A protein surface that mixes charged side chains with small nonpolar patches poses a problem of balance: a binder must cover the nonpolar parts without stripping water from charges that it cannot pair. Our target, a nuclear transport factor 2 family protein from Gemmatimonadetes, offers such a surface, with arginines and alanines on its strands and prolines in the neighbouring loops. All structures and outcomes here come from computation, and none from measurement.

The target sequence is: MRKFRVTLLLTAAILVAPAVADAQDDAEAGAVATVQALFDAMAARDGDAIRNLLTEGATFVATAETPDGVQVRESTGADFAASIGQPGPALLERMWDPHVMIEGPIAVVWTPYDFHVDGQFSHCGIDAVSLVHTSDGWKISSIAYTRETEDCEPSPLGPPPGD

The starting design, a 65-residue helical minibinder, is: MTKEEKIEKVKERLKRNIAIVEKNLKALKEAHPDKDLEELEKMVPAIPWDNVGFELDELEAIKKQ

Folding the sequences together gives this model.
């Protein structure tokens, strides 16, 4: 009587644990894929794709350290999407080794990045990306990032592809 | 790095980003000949535009040292 109940409980616990791990891995992959989709949309200059990856009120906050202190530049995701959707230079943003935190319908992706404009190095830093999971999938609610032009670690991705 | 070397690196990046912004404004004016400069500036890609601003901030800060 007691032995079969213990066996049943252990079997149920084992089955639940693998299923929970798979769901978390899928959610993490989805959050990272959403950030990558933003970078791809920037490279394509697809303003509509960018808008579709953002919440309506999404905010972008760039920071840079200067000898006088931290400089901050803010914009809306809507203005960013409209700007990138115009003709302009080639844009390439890359990330590696993203760290993901997820709890239910929210995620944070914390990732090193580098940025190239017309194939030339522009800057590097950390992207701190906040996301929410909606009925339409993951959407970016904010990006705060650091901007550095000196002392960047070489990307493990190597130099960007040539022309 | 000396102050003069820092200034020279900032000027090099600034020159490059200004050239990108000028090229984009010229292309936008050709594509939208009915728009004024204020309208066109709102259409300039945010990344090179912000780079100009950050380099100007850096240059001003270095010169104060």
């Amino acid at each position: 009587m007691r032995k079969f109940r213990v066996t049943l409980l252990l079997t149920a616990a084992i089955l639940v644990a693998p299923a929970v791990a798979d769901a978390q891995d899928d959610a993490e992959a989805g959050a990272v894929a959403t950030v990558q989709a933003l970078f791809d949309a920037m490279a394509a200059r697809d303003g509509d794709a960018i808008r579709n990856l953002l919440t309506e009120g999404a905010t972008f906050v760039a920071t840079a350290e200067t000898p006088d202190g931290v400089q901050v530049r803010e914009s809306t995701g809507a203005d960013f999407a409209a700007s990138i959707g115009q003709p302009g230079p080639a844009l390439l943003e890359r990330m590696w080794d993203p760290h993901v935190m997820i709890e239910g319908p929210i995620a944070v992706v914390w990732t090193p990045y580098d940025f190239h404009v017309d194939g030339q190095f522009s800057h590097c830093g950390i992207d701190a990306v906040s996301l929410v999971h909606t009925s339409d999938g993951w959407k970016i609610s904010s990006i705060a990032y650091t901007r550095e032009t000196e002392d960047c670690e070489p990307s493990p991705l190597g130099p960007p592809p040539g022309d | 790095m000396t102050k003069e070397e820092k200034i020279e690196k900032v000027k090099e990046r600034l020159k490059r980003n200004i050239a990108i912004v000028e090229k984009n404004l010229k292309a936008l004016k050709e594509a939208h000949p009915d728009k004024d400069l204020e309208e066109l500036e709102k259409m300039v890609p945010a990344i090179p535009w912000d780079n100009v601003g950050f380099e100007l901030d850096e240059l001003e800060a270095i010169k104060k040292q």

The binder's third helix lies across the target's strands, placing Phe54 against the target's Ala62, Ala64, Arg73 and Arg147. Its first helix reaches the target's Pro89, Thr149 and Glu150. Each round alters the running best, initially this design, and every change names a binder residue.

Round 1 makes Phe54Trp, which likely ties with the running best on binding. The larger ring, in the third helix, rests on the same target alanines and arginines as before. Elsewhere, the binder's Lys23 gains a salt bridge to the target's Asp118, while its Glu55 loses one to the target's Arg147. The site appears to accept a bigger aromatic group without rewarding it, and Phe54 stays.

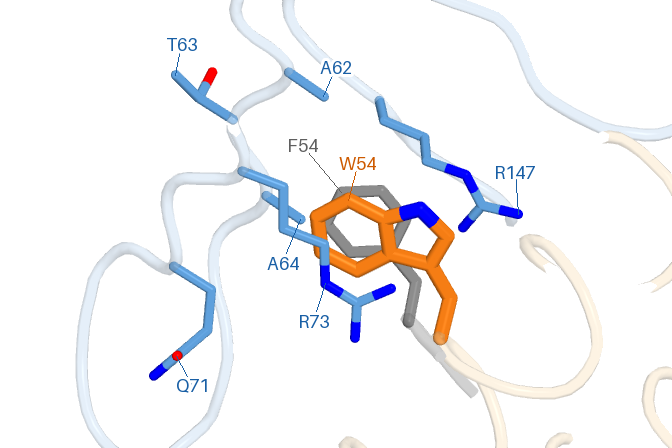
Phe54Trp is shown with the target's Ala62, Ala64, Arg73 and Arg147, the old side chain gray, the new one orange and target residues blue. Here and below, any dashes link polar atoms that lie close in one sampled model; some don't hold up in repeat predictions, and the text doesn't count them.

In round 2, the Arg16Met + Ala46Glu + Ile47Val + Ile62Val variant's predicted binding underperforms the running best. No reliable complex emerges. Beforehand, in the third helix, Ile47 lies against the target's Phe115 and Ala46 forms a backbone hydrogen bond with the target's Ser83; the other two positions only graze the target. Shortening Ile47 might loosen a nonpolar contact, but the changes cannot be judged separately, and all are dropped.

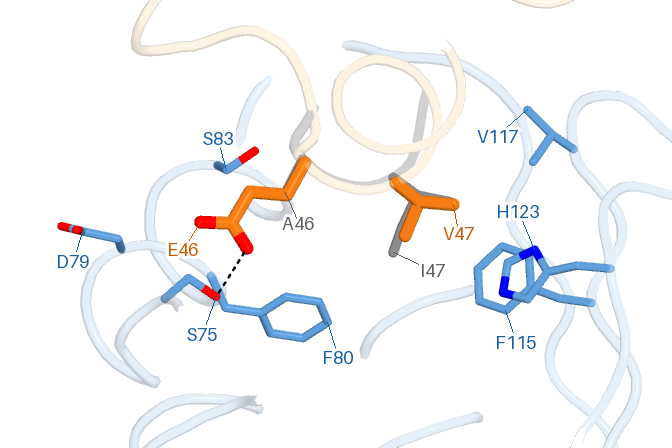
Ile47Val and Ala46Glu are shown near the target's Ser83, Phe115 and Val117.

Round 3 tries Glu55Asp, and predicted recognition of the target is improved over the running best. This third-helix carboxylate, now one methylene shorter, gives up its salt bridge and only brushes the target's Arg147. Meanwhile, in the first helix, Ile20 meets the target's Val117 and Asn24 hydrogen-bonds to the backbone of the target's Pro87, though some other contacts lapse. The benefit may therefore come from a shift in how the binder sits. Asp55 is carried forward.

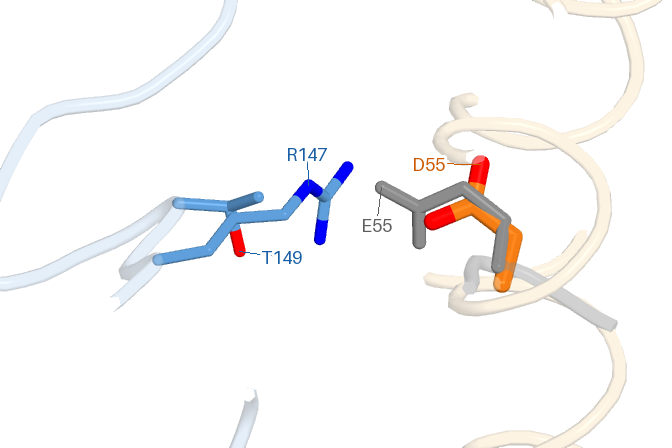
Glu55Asp is shown beside the target's Arg147 and Thr149.

In round 4, Lys9Arg + Arg13Ile + Lys42Asn + Phe54Tyr is a large predicted loss for binding. The variant has no dependable docked structure. In the running best, Lys9 pairs with the target's Glu150, Arg13 leans on the target's Thr149, and Lys42 is peripheral. Tyrosine would bring a hydroxyl to the alanine patch beneath Phe54, a possible cost that this combination cannot isolate. Nothing is kept.

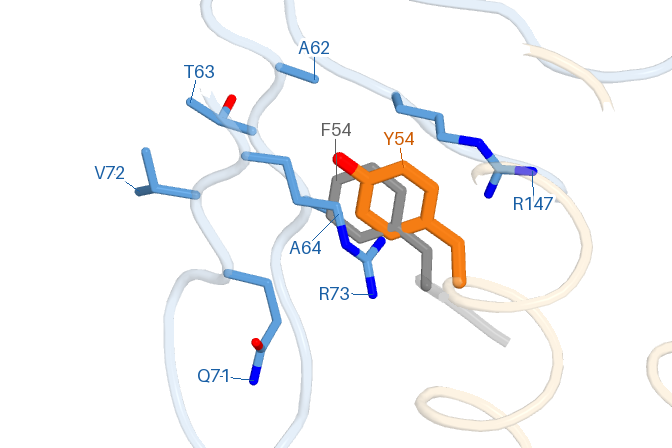
Phe54Tyr is shown among the target's Ala62, Ala64, Arg73 and Arg147.

For round 5, our model estimates that Arg16Thr + Ala27Leu + Leu28Ile + Ala61His greatly diminishes binding. Again the complex cannot be placed with confidence. Among the original first-helix residues, Arg16 and Ala27 scarcely reach the target, while Leu28 lies on the target's Gln86. Ala61, late in the third helix, nestles against the target's Pro67 and Asp68, where an imidazole ring might not fit. Any of the changes could contribute, and the set is discarded.

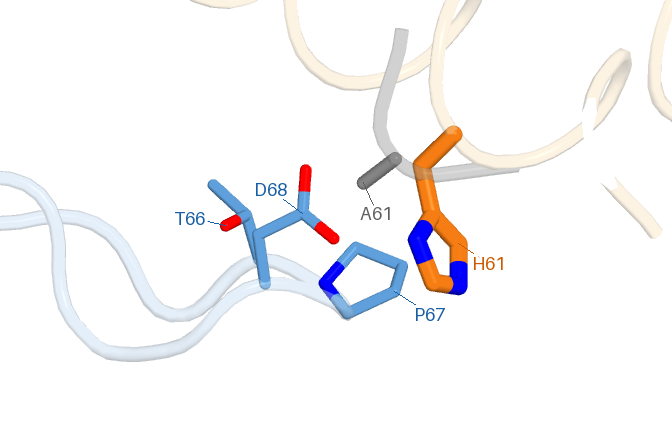
Ala61His is shown next to the target's Thr66, Pro67 and Asp68.

Round 6 combines Arg13Asp + Ile20Met + Phe54Leu + Lys64Phe, which likely loses heavily on binding against the running best. With no trustworthy arrangement to inspect, we can only consider what is removed. Phe54 loses its flat ring, Lys64 its charge opposite the target's Asp68, and Ile20 its branched shape against the target's Pro89 and Val117. Asp13 would also put an acid near the target's Glu150. The cause remains unassigned, and none is retained.

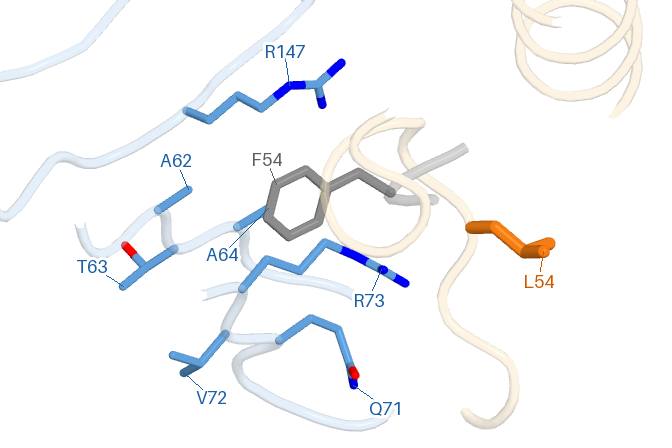
Phe54Leu, laid onto the earlier design's pose, is shown with the target's Ala62, Ala64, Arg73 and Arg147.

In round 7, the Val44Met variant's computed binding falls short of the running best. Position 44, in the loop before the third helix, goes from skimming the target's Ser83 to making a backbone hydrogen bond with it, which requires no methionine side chain. The binder's Asn24 meanwhile loses its bond to the target's Pro87. The longer side chain seems to find nothing to cover, so Val44 remains.

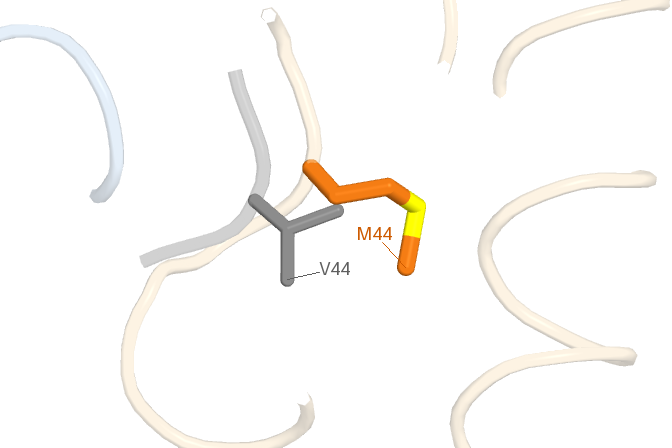
Val44Met is shown with no target residue close enough to be drawn.

Round 8 introduces Asn51Asp, and predicted recognition is far poorer than in the running best. From the third helix, Asn51 hydrogen-bonds to the target's Ser122 and Arg147. Aspartate keeps the first bond and forms a salt bridge with the arginine, which looks attractive. However, a carboxylate costs more to dehydrate than an amide and cannot donate a hydrogen bond. That may outweigh the new ion pair, and Asn51 stays.

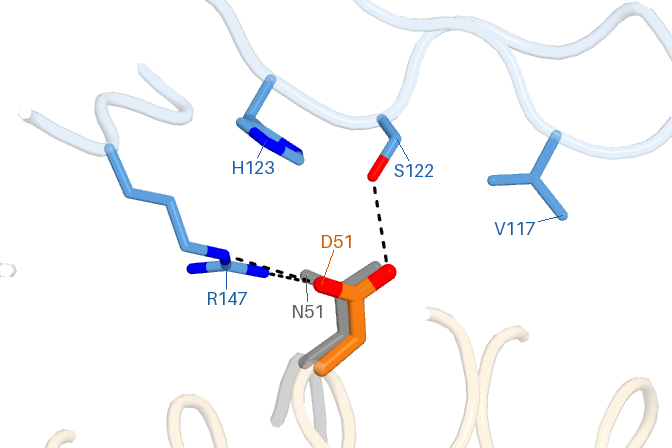
Asn51Asp is shown with the target's Ser122, His123 and Arg147.

In round 9, Asp57Ser is expected to be a major loss for binding. Serine still touches the target's Gln71, but this third-helix position no longer forms a salt bridge with the target's Arg73. A short, neutral hydroxyl is probably a poor substitute for a carboxylate facing that charge. Binder contacts with the target's Gln86 and Pro87 also slip. Asp57 is retained.

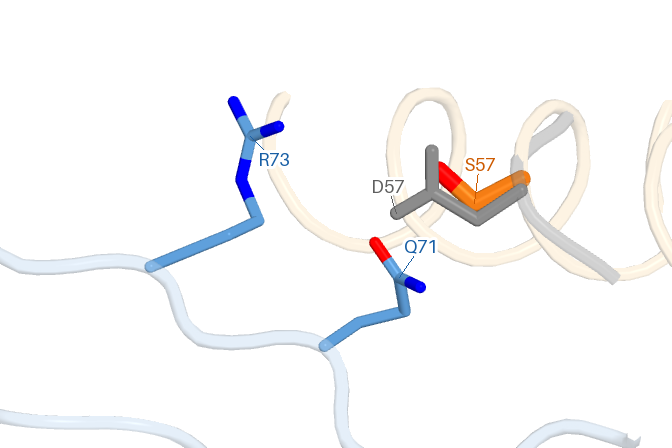
Asp57Ser is shown beside the target's Gln71 and Arg73.

For round 10, the model estimates that Ala61Leu sharply weakens binding. Where alanine's methyl group sits against the target's Pro67 and Asp68, leucine yields no credible complex. Because this change is made alone, it points to position 61 itself, plausibly because there is too little room beside that loop. Alanine stays.

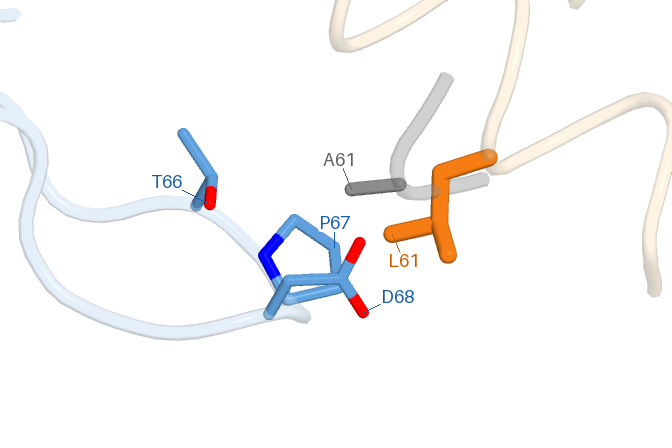
Ala61Leu is shown against the target's Thr66, Pro67 and Asp68.

Round 11 makes Asp50Glu, which likely loses on binding against the running best. Asp50, in the third helix, rests on the target's Arg73 without forming a salt bridge. Glutamate instead hydrogen-bonds to the target's Tyr145, and the binder's Ile20 and Asn24 lose their hold on the target's Val117 and Pro87, respectively. The extra length may unsettle the fit, and the change is dropped.

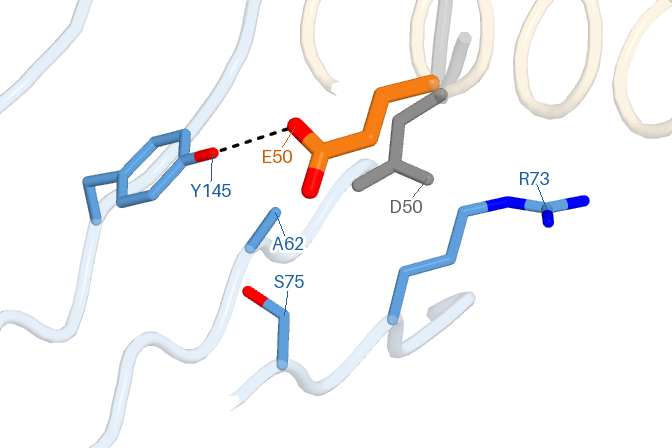
Asp50Glu is shown with the target's Arg73, Ser75 and Tyr145.

In round 12, the Lys23Arg variant's predicted binding falls far below the running best. Either side chain reaches from the first helix to form a salt bridge with the target's Asp118, so the local contact does not explain the result. The binder's Asn24, Ala31 and His32 do lose contacts with the target's Gln86–Pro87 segment, hinting at a wider displacement. Arginine is not adopted.

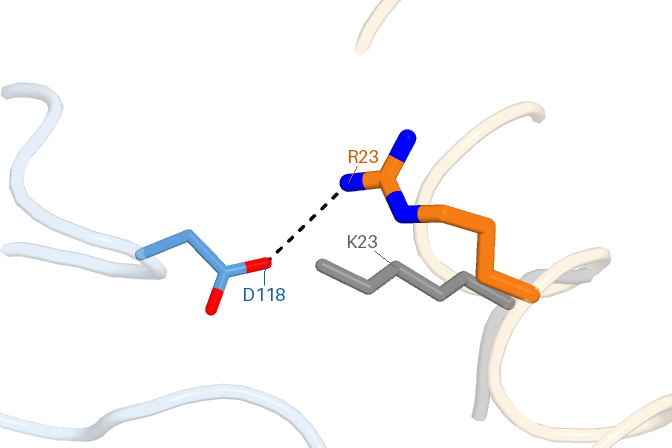
Lys23Arg is shown with the target's Asp118.

Round 13 tests Ala61Val, and modelled recognition is much poorer than in the running best. Valine touches the same target residues as alanine, Pro67 and Asp68, so the contacts alone reveal no fault. Taken with leucine, the result suggests that even modest bulk is unwelcome here; valine's branching also suits a helix less well. Ala61 remains.

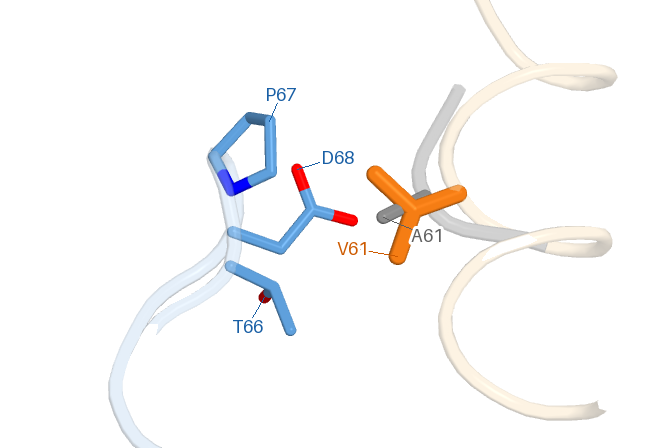
Ala61Val is shown next to the target's Thr66, Pro67 and Asp68.

In round 14, Glu58Phe is a large computed loss for binding. The third-helix glutamate hardly reaches the target's Thr66, whereas phenylalanine settles on the target's Pro67. Aromatic rings often pair well with proline, but here the binder's Asn24, Ala31 and Pro45 lose packing elsewhere. The ring may gain its contact by nudging the binder out of position. Glu58 stays.

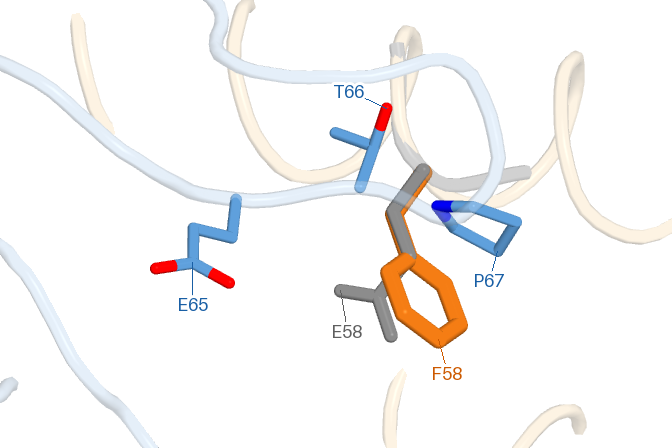
Glu58Phe is shown near the target's Glu65, Thr66 and Pro67.

For round 15, our model estimates that Asp50Asn greatly boosts binding. Asparagine rests on the target's Arg73 just as aspartate does, and the binder's Lys23 and Ala27 gain contacts with the target's Pro89 and Pro87, respectively. Since aspartate forms no salt bridge here, a neutral amide may preserve the fit at a lower cost of dehydration. This agrees with the glutamate result, where the charge remains and the shape changes. Asn50 joins the running best.

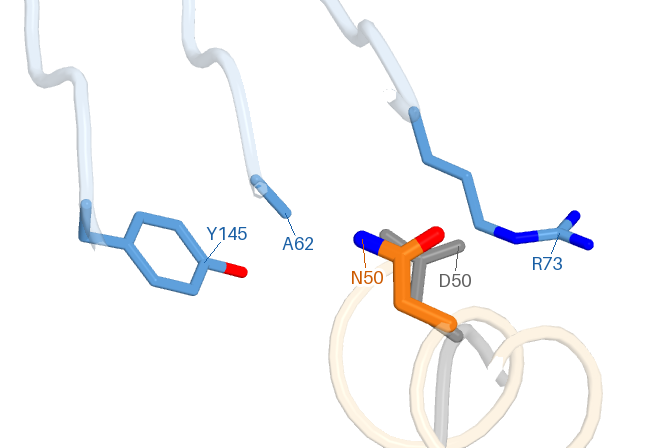
Asp50Asn is shown with the target's Ala62, Arg73 and Tyr145.

Round 16 combines Asn17Asp + Lys23Ala + Asn24Gln + Pro48Leu, which likely wins on binding against the running best. In the first helix, Asp17 turns a glancing contact with the target's Arg147 into a salt bridge. Gln24 keeps its predecessor's contacts with the target's Pro87 and Pro89 and adds a hydrogen bond to the target's Arg45, while Ala23 surrenders the bridge to the target's Asp118. In the third helix, Leu48 lightly touches the target's Leu91, Phe115 and Val117, where proline has no steady contact. The new polar pairings could explain the gain, but no single change can be credited. All are kept.

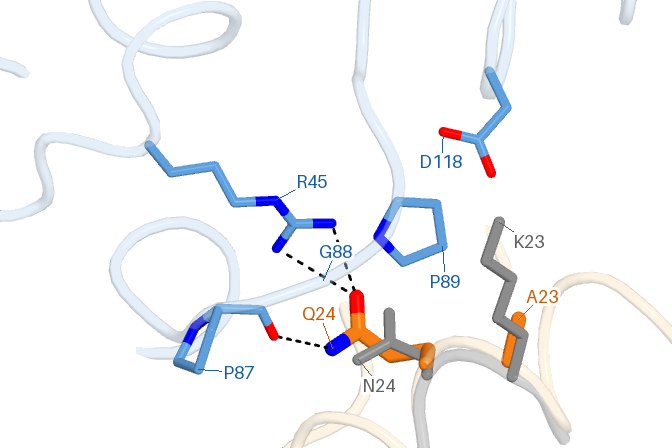
Asn24Gln and Lys23Ala are shown with the target's Arg45, Pro87, Pro89 and Asp118.

The best design overall thus carries Asn17Asp + Lys23Ala + Asn24Gln + Pro48Leu + Asp50Asn + Glu55Asp. It has a confidently modelled interface, in which Asp55 now forms a salt bridge with the target's Arg147, and is predicted to bind far better than the starting design.

Its sequence is: MTKEEKIEKVKERLKRDIAIVEAQLKALKEAHPDKDLEELEKMVPAILWNNVGFDLDELEAIKKQ

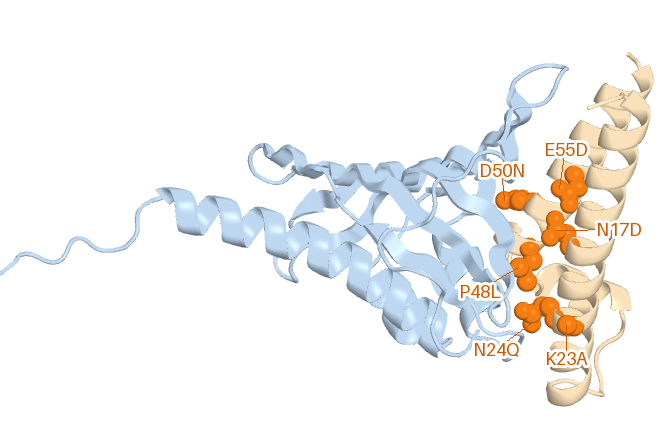
The whole final complex is shown with the target pale blue, the binder pale orange and side chains that differ from the start as orange spheres.

For this target, the predictions favor a binder anchored by its third helix. Position 54 suits an aromatic ring, phenylalanine or tryptophan, over the target's Ala62 and Ala64 and against its Arg73 and Arg147. Position 57 calls for a carboxylate paired with the target's Arg73, position 55 prefers aspartate to glutamate, positions 50 and 51 prefer neutral asparagine, and position 61 is best left as alanine.

Supporting contacts, not tested individually, include the binder's Ile20 and Ile47 on the target's Val117 and Phe115, Asp17 and Gln24 with the target's Arg147 and Arg45, and Lys9 and Lys64 with the target's Glu150 and Asp68. The predictions discourage acids at binder positions 50 and 51, added bulk at 44, 58 and 61, and arginine at 23. A nearby target arginine is therefore not reason enough to add a negative charge, and a new contact appears worthwhile only when the rest of the interface can accommodate it.